# Side-chain replacements in a nanobody directed at putative oocyte-secreted protein 1 homolog

The surface that the nanobody covered on its target, the eutherian putative oocyte-secreted protein 1 homolog, consisted mostly of β-strands, with aromatic and aliphatic side chains lying among charged ones. All structures and binding effects described here were predicted by computation, not measured in a laboratory.

Target sequence: MKTILGFKGLFYLHSLIWTCAGDWSAIQVHCTQFWFFARIKPTIFYNLYVNPDEVFLGDGCHVTHVLPNVYYEFFYHPHDCGIVTQPLQEVLLLKTKIRYISRDSTVRSEMPLSCVVHKQKCQ

Starting nanobody: QVQLQESGGGLVQAGGSLRLSCTTSGFTSSIYHMSWFRQAPGEEREFVGAIFVKVGLTDYADSVKGRFTISRDNAKNTFYLQMNSLKTEDTAVYYCAAESGRYFDLTDPESYDYWGQGTQVTVSS

Residues are numbered sequentially along each chain, not by an antibody scheme. In the starting model, the binder's CDR2 loop lay against an aromatic patch formed by target Trp35, Phe37 and Phe75, while CDR1 reached target His65, Glu73 and Phe75. CDR3 ran along the target from Thr64 to Pro68 and paired with the backbone of Val66. Each mutant was made from, and compared with, the best design at that point, called the baseline.

## The central polar residues and the flanking strand

Carrying H33Y, F52H and Y103V, the binder was predicted to attach to the target more firmly. Binder His33 had rested on target His65 and hydrogen-bonded to Glu73. The longer Tyr33 kept these contacts and also bonded to target Arg39, as suits a hydroxyl that can both donate and accept. Binder His52 lay against target Phe37 and Phe75 as the phenylalanine had, whereas Val103 only grazed target Thr64, on which the tyrosine had rested.

Elsewhere, binder Val55 gained contact with target Phe37, binder Leu106 lost target Tyr71, and binder Asp59 came close to the like charge of target Glu73. The new bond to Arg39 was a plausible source of the gain, but no replacement was tested alone. This mutant became the baseline.

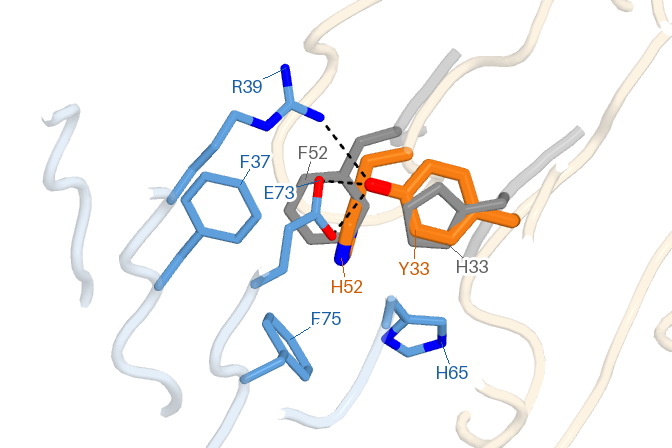
H33Y and F52H beside target Phe37, Arg39, His65, Glu73 and Phe75, with old side chains in gray, new ones in orange and target residues in blue. Here and below, any dashes link polar atoms that lie close in one sampled model; the text counts only contacts that most of the models share.

With K54R, E99R and L106Y introduced, the computed affinity fell sharply, and no reliable bound arrangement emerged. In the baseline, binder Lys54 leaned on target Phe75 and binder Glu99 hydrogen-bonded to target His65. Binder Leu106 fitted against target Val66 and Leu67 while pairing with the Val66 backbone. Charge reversal at position 99 or a bulky ring at 106 could have disturbed CDR3, although the effects could not be separated. The mutant was discarded.

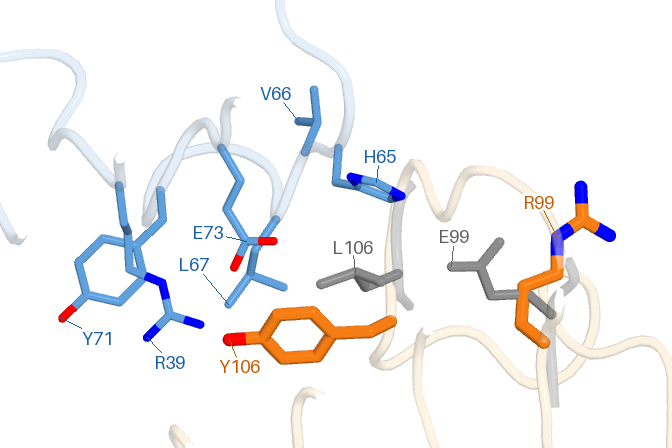
L106Y and E99R with target Arg39, His65, Val66, Leu67, Tyr71 and Glu73.

The G101Y and T107A mutant looked, in prediction, like a far worse binder than the baseline and was dropped. Binder Gly101 had only brushed target His65, and binder Thr107 had only brushed target Leu67 and Pro68. Those contacts did not explain the loss, and the mutant could not be placed with confidence. Glycine permits backbone shapes that other residues resist, so tyrosine may have distorted the loop.

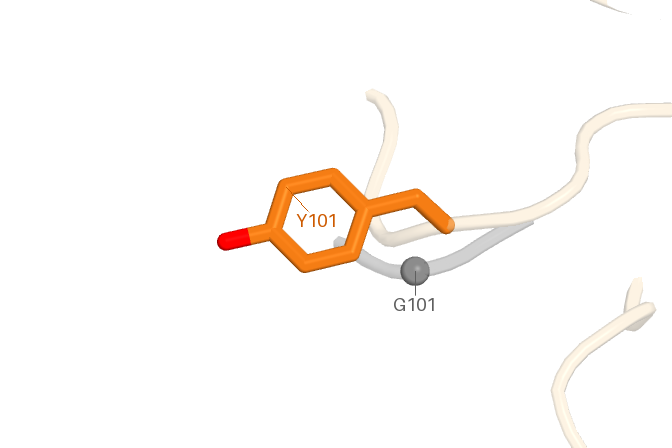
G101Y in the binder, with no target residue near enough to be drawn.

## CDR2 and the aromatic patch

Carrying V55K alone, the binder was expected to attach far less firmly, and valine was retained. Binder Val55 had nestled among target His30, Trp35, Phe37 and Phe75, whereas the lysine mutant had no dependable position on the target. A compact hydrophobic group suits such a ring-lined site. Lysine probably demanded too much room and brought a charge that was costly to remove from water.

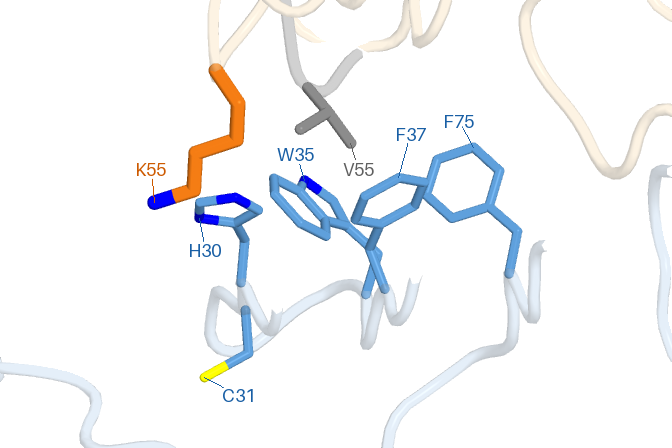
V55K among target His30, Cys31, Trp35, Phe37 and Phe75.

With H52F, K54G and D105S introduced, the predicted affinity fell steeply, and none was kept. Binder His52 had contacted target Phe37 and Phe75, binder Lys54 target Phe75, and binder Asp105 target Pro68; no credible complex remained for comparison. Phenylalanine at 52 had been accommodated in the starting design. Suspicion therefore fell more on the other replacements, particularly K54G, which removed a side chain from the patch and may have loosened CDR2.

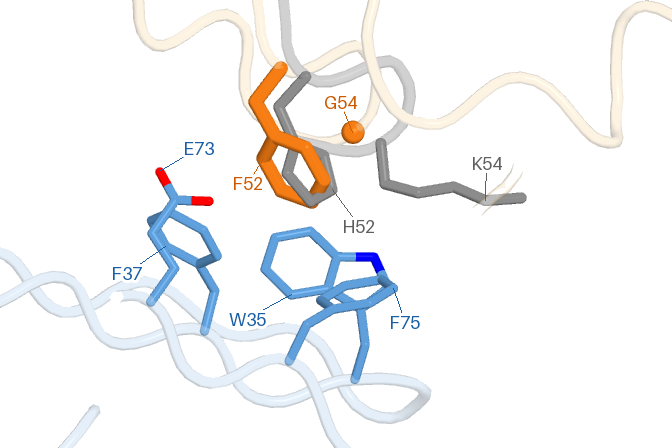
H52F and K54G facing target Trp35, Phe37, Glu73 and Phe75.

## CDR3 along the target strand

The F104G mutant looked like neither a better nor a worse binder than the baseline in the calculations, and it was not adopted. Binder Phe104 had touched target Val63 and made a backbone hydrogen bond with target Val66. Glycine gave up the ring contact but paired with the backbones of both Thr64 and Val66. Binder Arg102 also gained a backbone hydrogen bond to target His65, and binder Val103 settled against target Thr64. Closer main-chain pairing apparently offset the missing ring.

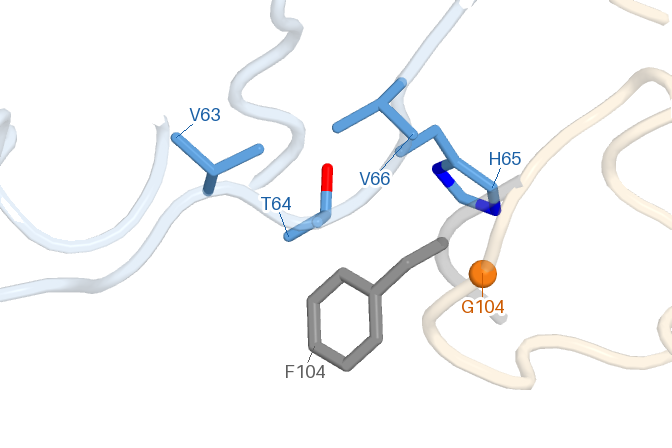
F104G alongside target Val63, Thr64, His65 and Val66.

Carrying T107F, the binder was predicted to attach less firmly, so threonine stayed. Binder Thr107 had lain at the fringe of target Leu67 and Pro68, and the phenylalanine merely skimmed target Pro68 and Val70. Binder Phe104 exchanged target Val63 for His65, binder Phe47 lost target Leu67, and binder Leu106 lost its packing against target Val66. The large ring seemed to displace its neighbours without finding a site of its own.

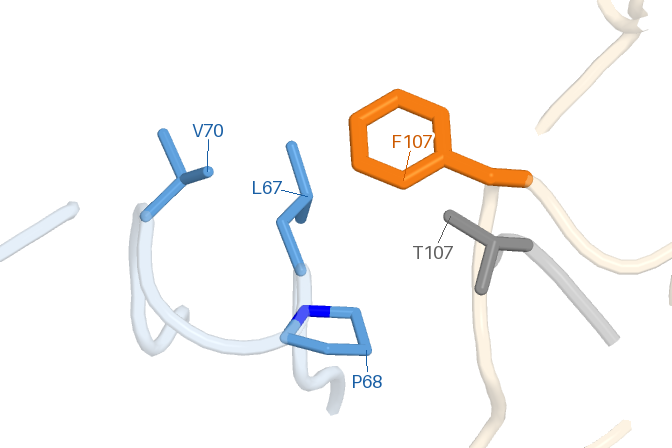
T107F near target Leu67, Pro68 and Val70.

## The sheet face around target Arg39 and Phe37

With D59S and G101T introduced, the modelled affinity dropped heavily, and the pair was rejected. Binder Asp59 had formed a salt bridge with target Arg39 and touched target Leu67 and Tyr71, although it sat near the negative Glu73. Serine would relieve that repulsion but forfeit the salt bridge. The mutant gave no trustworthy complex, and since the earlier mutant lacking binder Gly101 had fared similarly, either replacement could have been responsible.

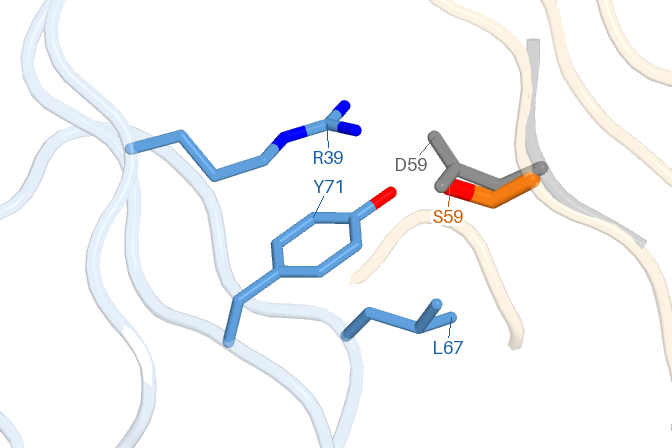
D59S, with the mutant laid onto the baseline's pose, beside target Arg39, Leu67 and Tyr71.

The Y33H, H52I and V55L mutant was computed to be a far worse binder than the baseline and was set aside. Its bound position was unresolved. At binder position 33 it gave up the hydroxyl that reached target Arg39, and at 52 it replaced the flat ring facing target Phe37 and Phe75 with a branched chain. It also lengthened residue 55 within the aromatic patch. Histidine at 33 had been accommodated at the start, so poor fit in CDR2 was the likelier cause.

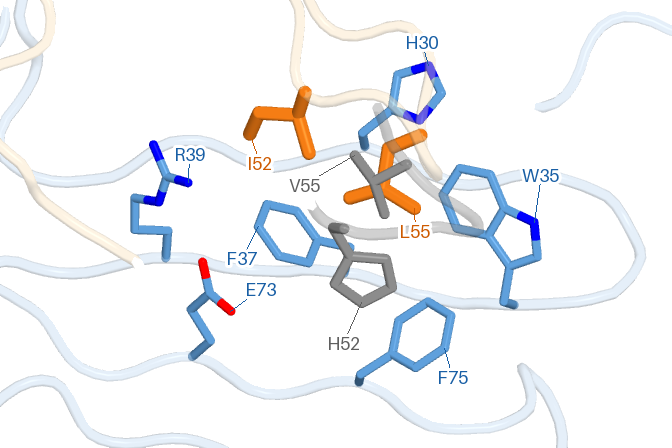
V55L and H52I with target His30, Trp35, Phe37, Arg39, Glu73 and Phe75.

Carrying H52F and V55I, the binder was expected to hold the target far less firmly, and neither replacement was kept. Both binder positions had contacted target Phe37 and Phe75, and although the new side chains were hydrophobic, no convincing complex formed. Because Phe52 had coexisted with Val55 in the starting design, the extra carbon of isoleucine may have overfilled the site beside target His30 and Trp35, alone or together with the larger ring.

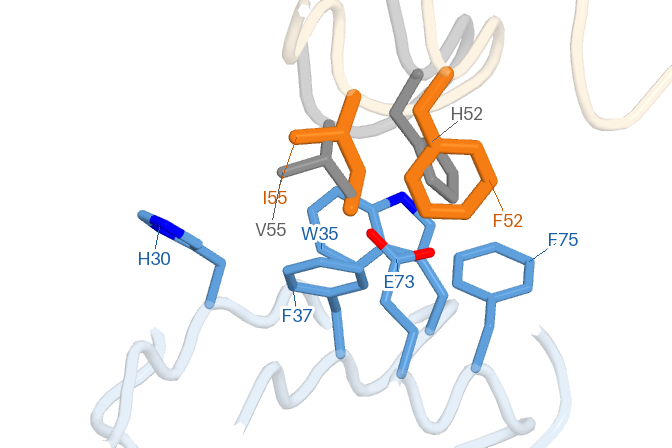
V55I and H52F against target His30, Trp35, Phe37, Glu73 and Phe75.

With Y33F and T107F introduced, the predicted affinity fell greatly, and the baseline stood. Phenylalanine at binder position 33 lacked the hydroxyl needed to bond with target Arg39 and Glu73, and the mutant could not be reliably positioned. T107F alone, near target Pro68, had caused a smaller decline. The additional loss suggested that the hydroxyl mattered, presumably because a wholly nonpolar ring left those charged residues without a partner.

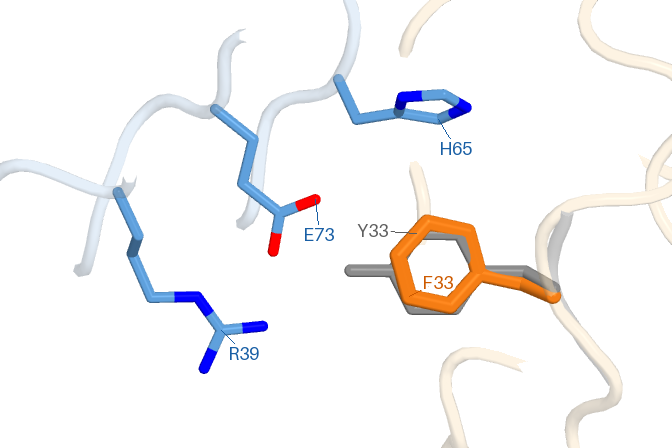
Y33F, with the mutant superimposed on the baseline's pose, near target Arg39, His65 and Glu73.

## The strand around target His65 and the adjoining face

The F104S mutant looked, by prediction, about as good a binder as the baseline and was not carried forward. Binder Ser104 lost the ring's contact with target Val63 but preserved the backbone hydrogen bond to target Val66. As with glycine, the main chain appeared to matter more here than the aromatic side chain.

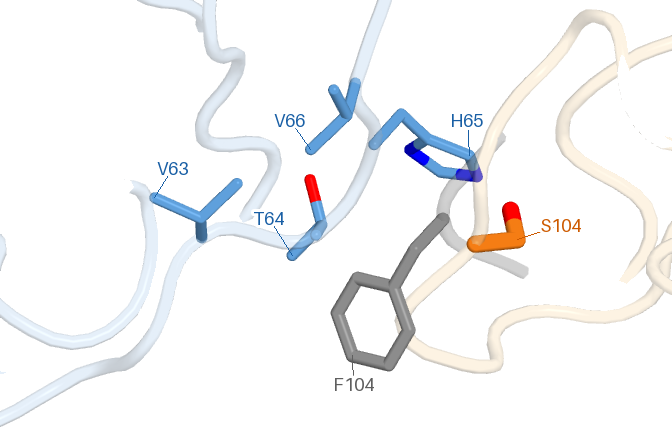
F104S next to target Val63, Thr64, His65 and Val66.

Carrying Y33H and H52N, the binder was predicted to attach with roughly equal firmness, which left the baseline unchanged. Binder His33 kept target His65 and Glu73 but lost the bond to Arg39. Binder Asn52 traded contact with target Phe37 and Phe75 for a hydrogen bond to Glu73, and binder Asp59 no longer lay close to that acidic residue. These polar gains may have balanced the losses, and a ring at 52 was evidently dispensable in this pairing.

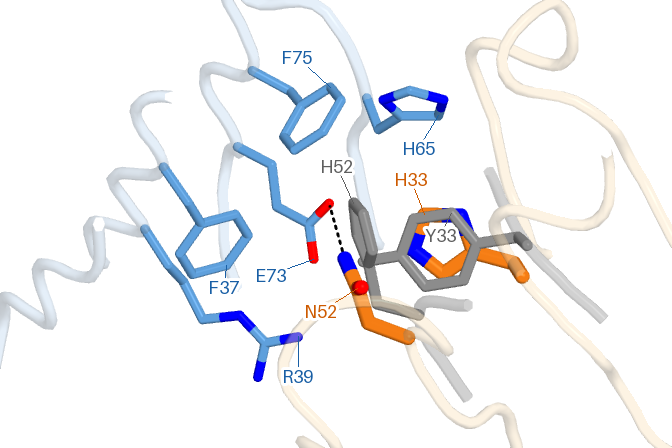
Y33H and H52N with target Phe37, Arg39, His65, Glu73 and Phe75.

With E99R and F104G introduced, the computed affinity fell sharply, and the mutant was discarded. Binder Arg99 scarcely reached target His65, to which the glutamate had hydrogen-bonded, and binder Leu106 lost its packing against target Val66. Binder Gly104 still paired with Val66, and residues 102 and 103 gained the same contacts as with F104G alone. Since that replacement had been neutral, arginine was the probable cause, perhaps through its length or positive charge.

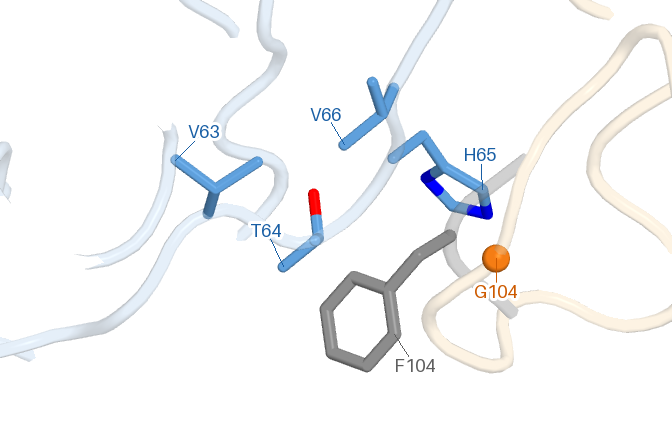
F104G in the double mutant, beside target Val63, Thr64, His65 and Val66.

The V55G, F104N and L106I mutant looked like a far worse binder in the modelling and was dropped, with no well-defined complex to inspect. Glycine removed the binder side chain that had filled the target's aromatic patch, and isoleucine moved the branch point of the residue lying against target Val66 and Leu67. Binder position 104 had tolerated glycine and serine, which made the other two replacements the stronger suspects.

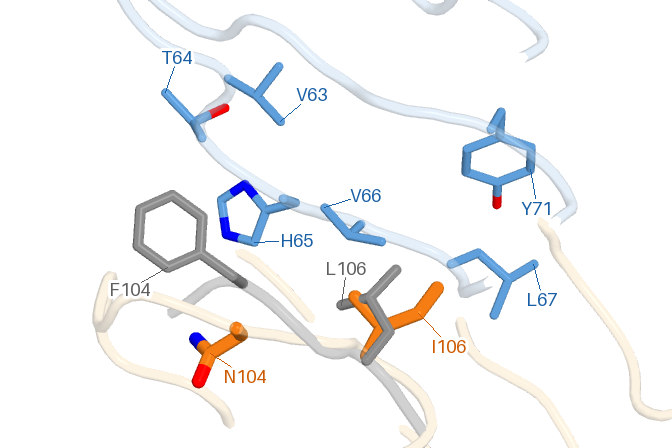
L106I and F104N, with the mutant laid onto the baseline's pose, along target Val63 to Leu67 and Tyr71.

Carrying K54H and E99L, the binder was predicted to attach more firmly, and this mutant became the baseline. Binder Lys54 had leaned on target Phe75, whereas His54 contacted both Trp35 and Phe75, consistent with a flat ring suiting aromatic neighbours. Binder Leu99 lost the hydrogen bond to target His65 and only brushed it, and binder Phe47 lost target Leu67. The broader aromatic contact may have driven the gain, although the replacements were not separated. The glutamate's hydrogen bond appeared not to be essential.

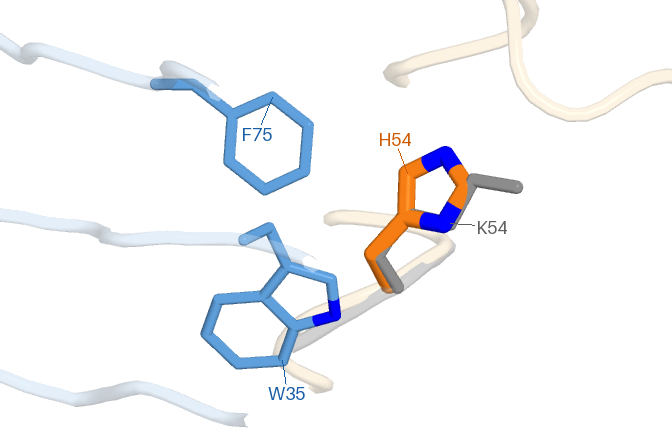
K54H beside target Trp35 and Phe75.

With F104G introduced into this new baseline, the predicted affinity rose, and the replacement was kept. Here binder Phe104 had rested on target Val66 without a backbone bond, and glycine paired with the backbones of both Thr64 and Val66. Binder Phe47, Leu99 and Asp105 gained packing against target Leu67, His65 and Val66, respectively, while target Thr64 lost its contact with binder Arg102 and its backbone bond to Val103. Glycine may have helped this time because it restored a pairing with Val66 that the earlier baseline already had.

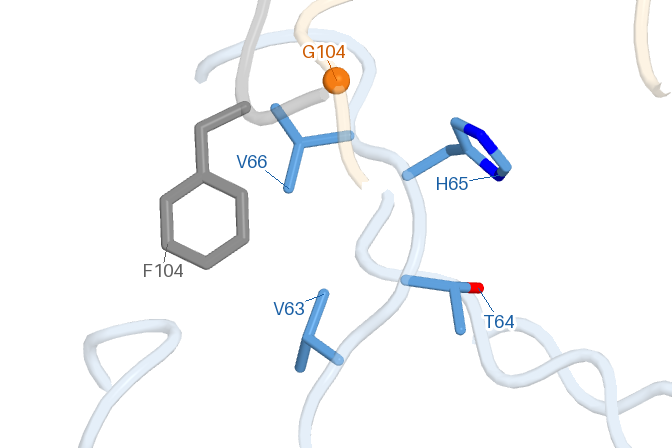
F104G in the binder carrying His54 and Leu99, with target Val63, Thor64, His65 and Val66.

## The interface as a whole

The best design overall carried H33Y, F52H, K54H, E99L, Y103V and F104G. It was predicted to bind far better than the starting nanobody, and its interface was modelled with confidence.

Final nanobody: QVQLQESGGGLVQAGGSLRLSCTTSGFTSSIYYMSWFRQAPGEEREFVGAIHVHVGLTDYADSVKGRFTISRDNAKNTFYLQMNSLKTEDTAVYYCAALSGRVGDLTDPESYDYWGQGTQVTVSS

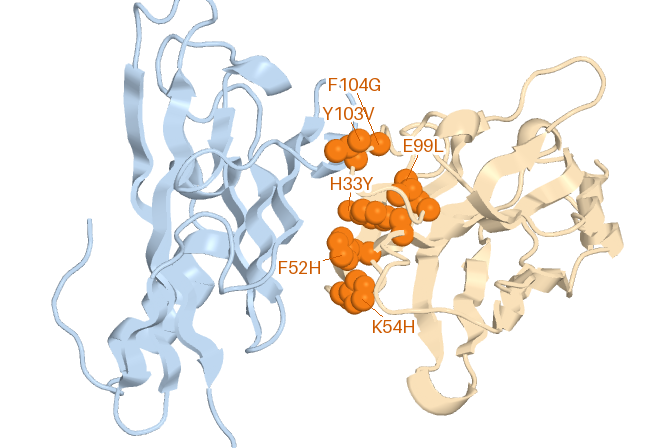
The whole final complex, with the target in pale blue, the binder in pale orange and side chains that differ from the start as orange spheres.

Against the target's aromatic patch, the predictions favored a compact valine at binder position 55, flanked by histidines at 52 and 54. At target Arg39 and Glu73 they favored polar partners: binder Tyr33 bonded to both, and Asp59 supplied a salt bridge to the arginine. Binder His33 with Asn52 was a comparable alternative to Tyr33 with His52. Along target Thr64 to Val66 they favored backbone pairing through binder Gly104 and Leu106, with an uncharged Leu99 accepted beside target His65, although the benefit of glycine depended on the rest of the design.

The predictions most directly disfavored lysine at binder position 55 and phenylalanine at 107, followed by arginine at 99 and phenylalanine at 33. Every mutant that otherwise resized Val55 or replaced Asp59, Gly101 or Leu106 also fared far worse. Those changes always came with others, so the case for preserving these binder residues was suggestive rather than settled.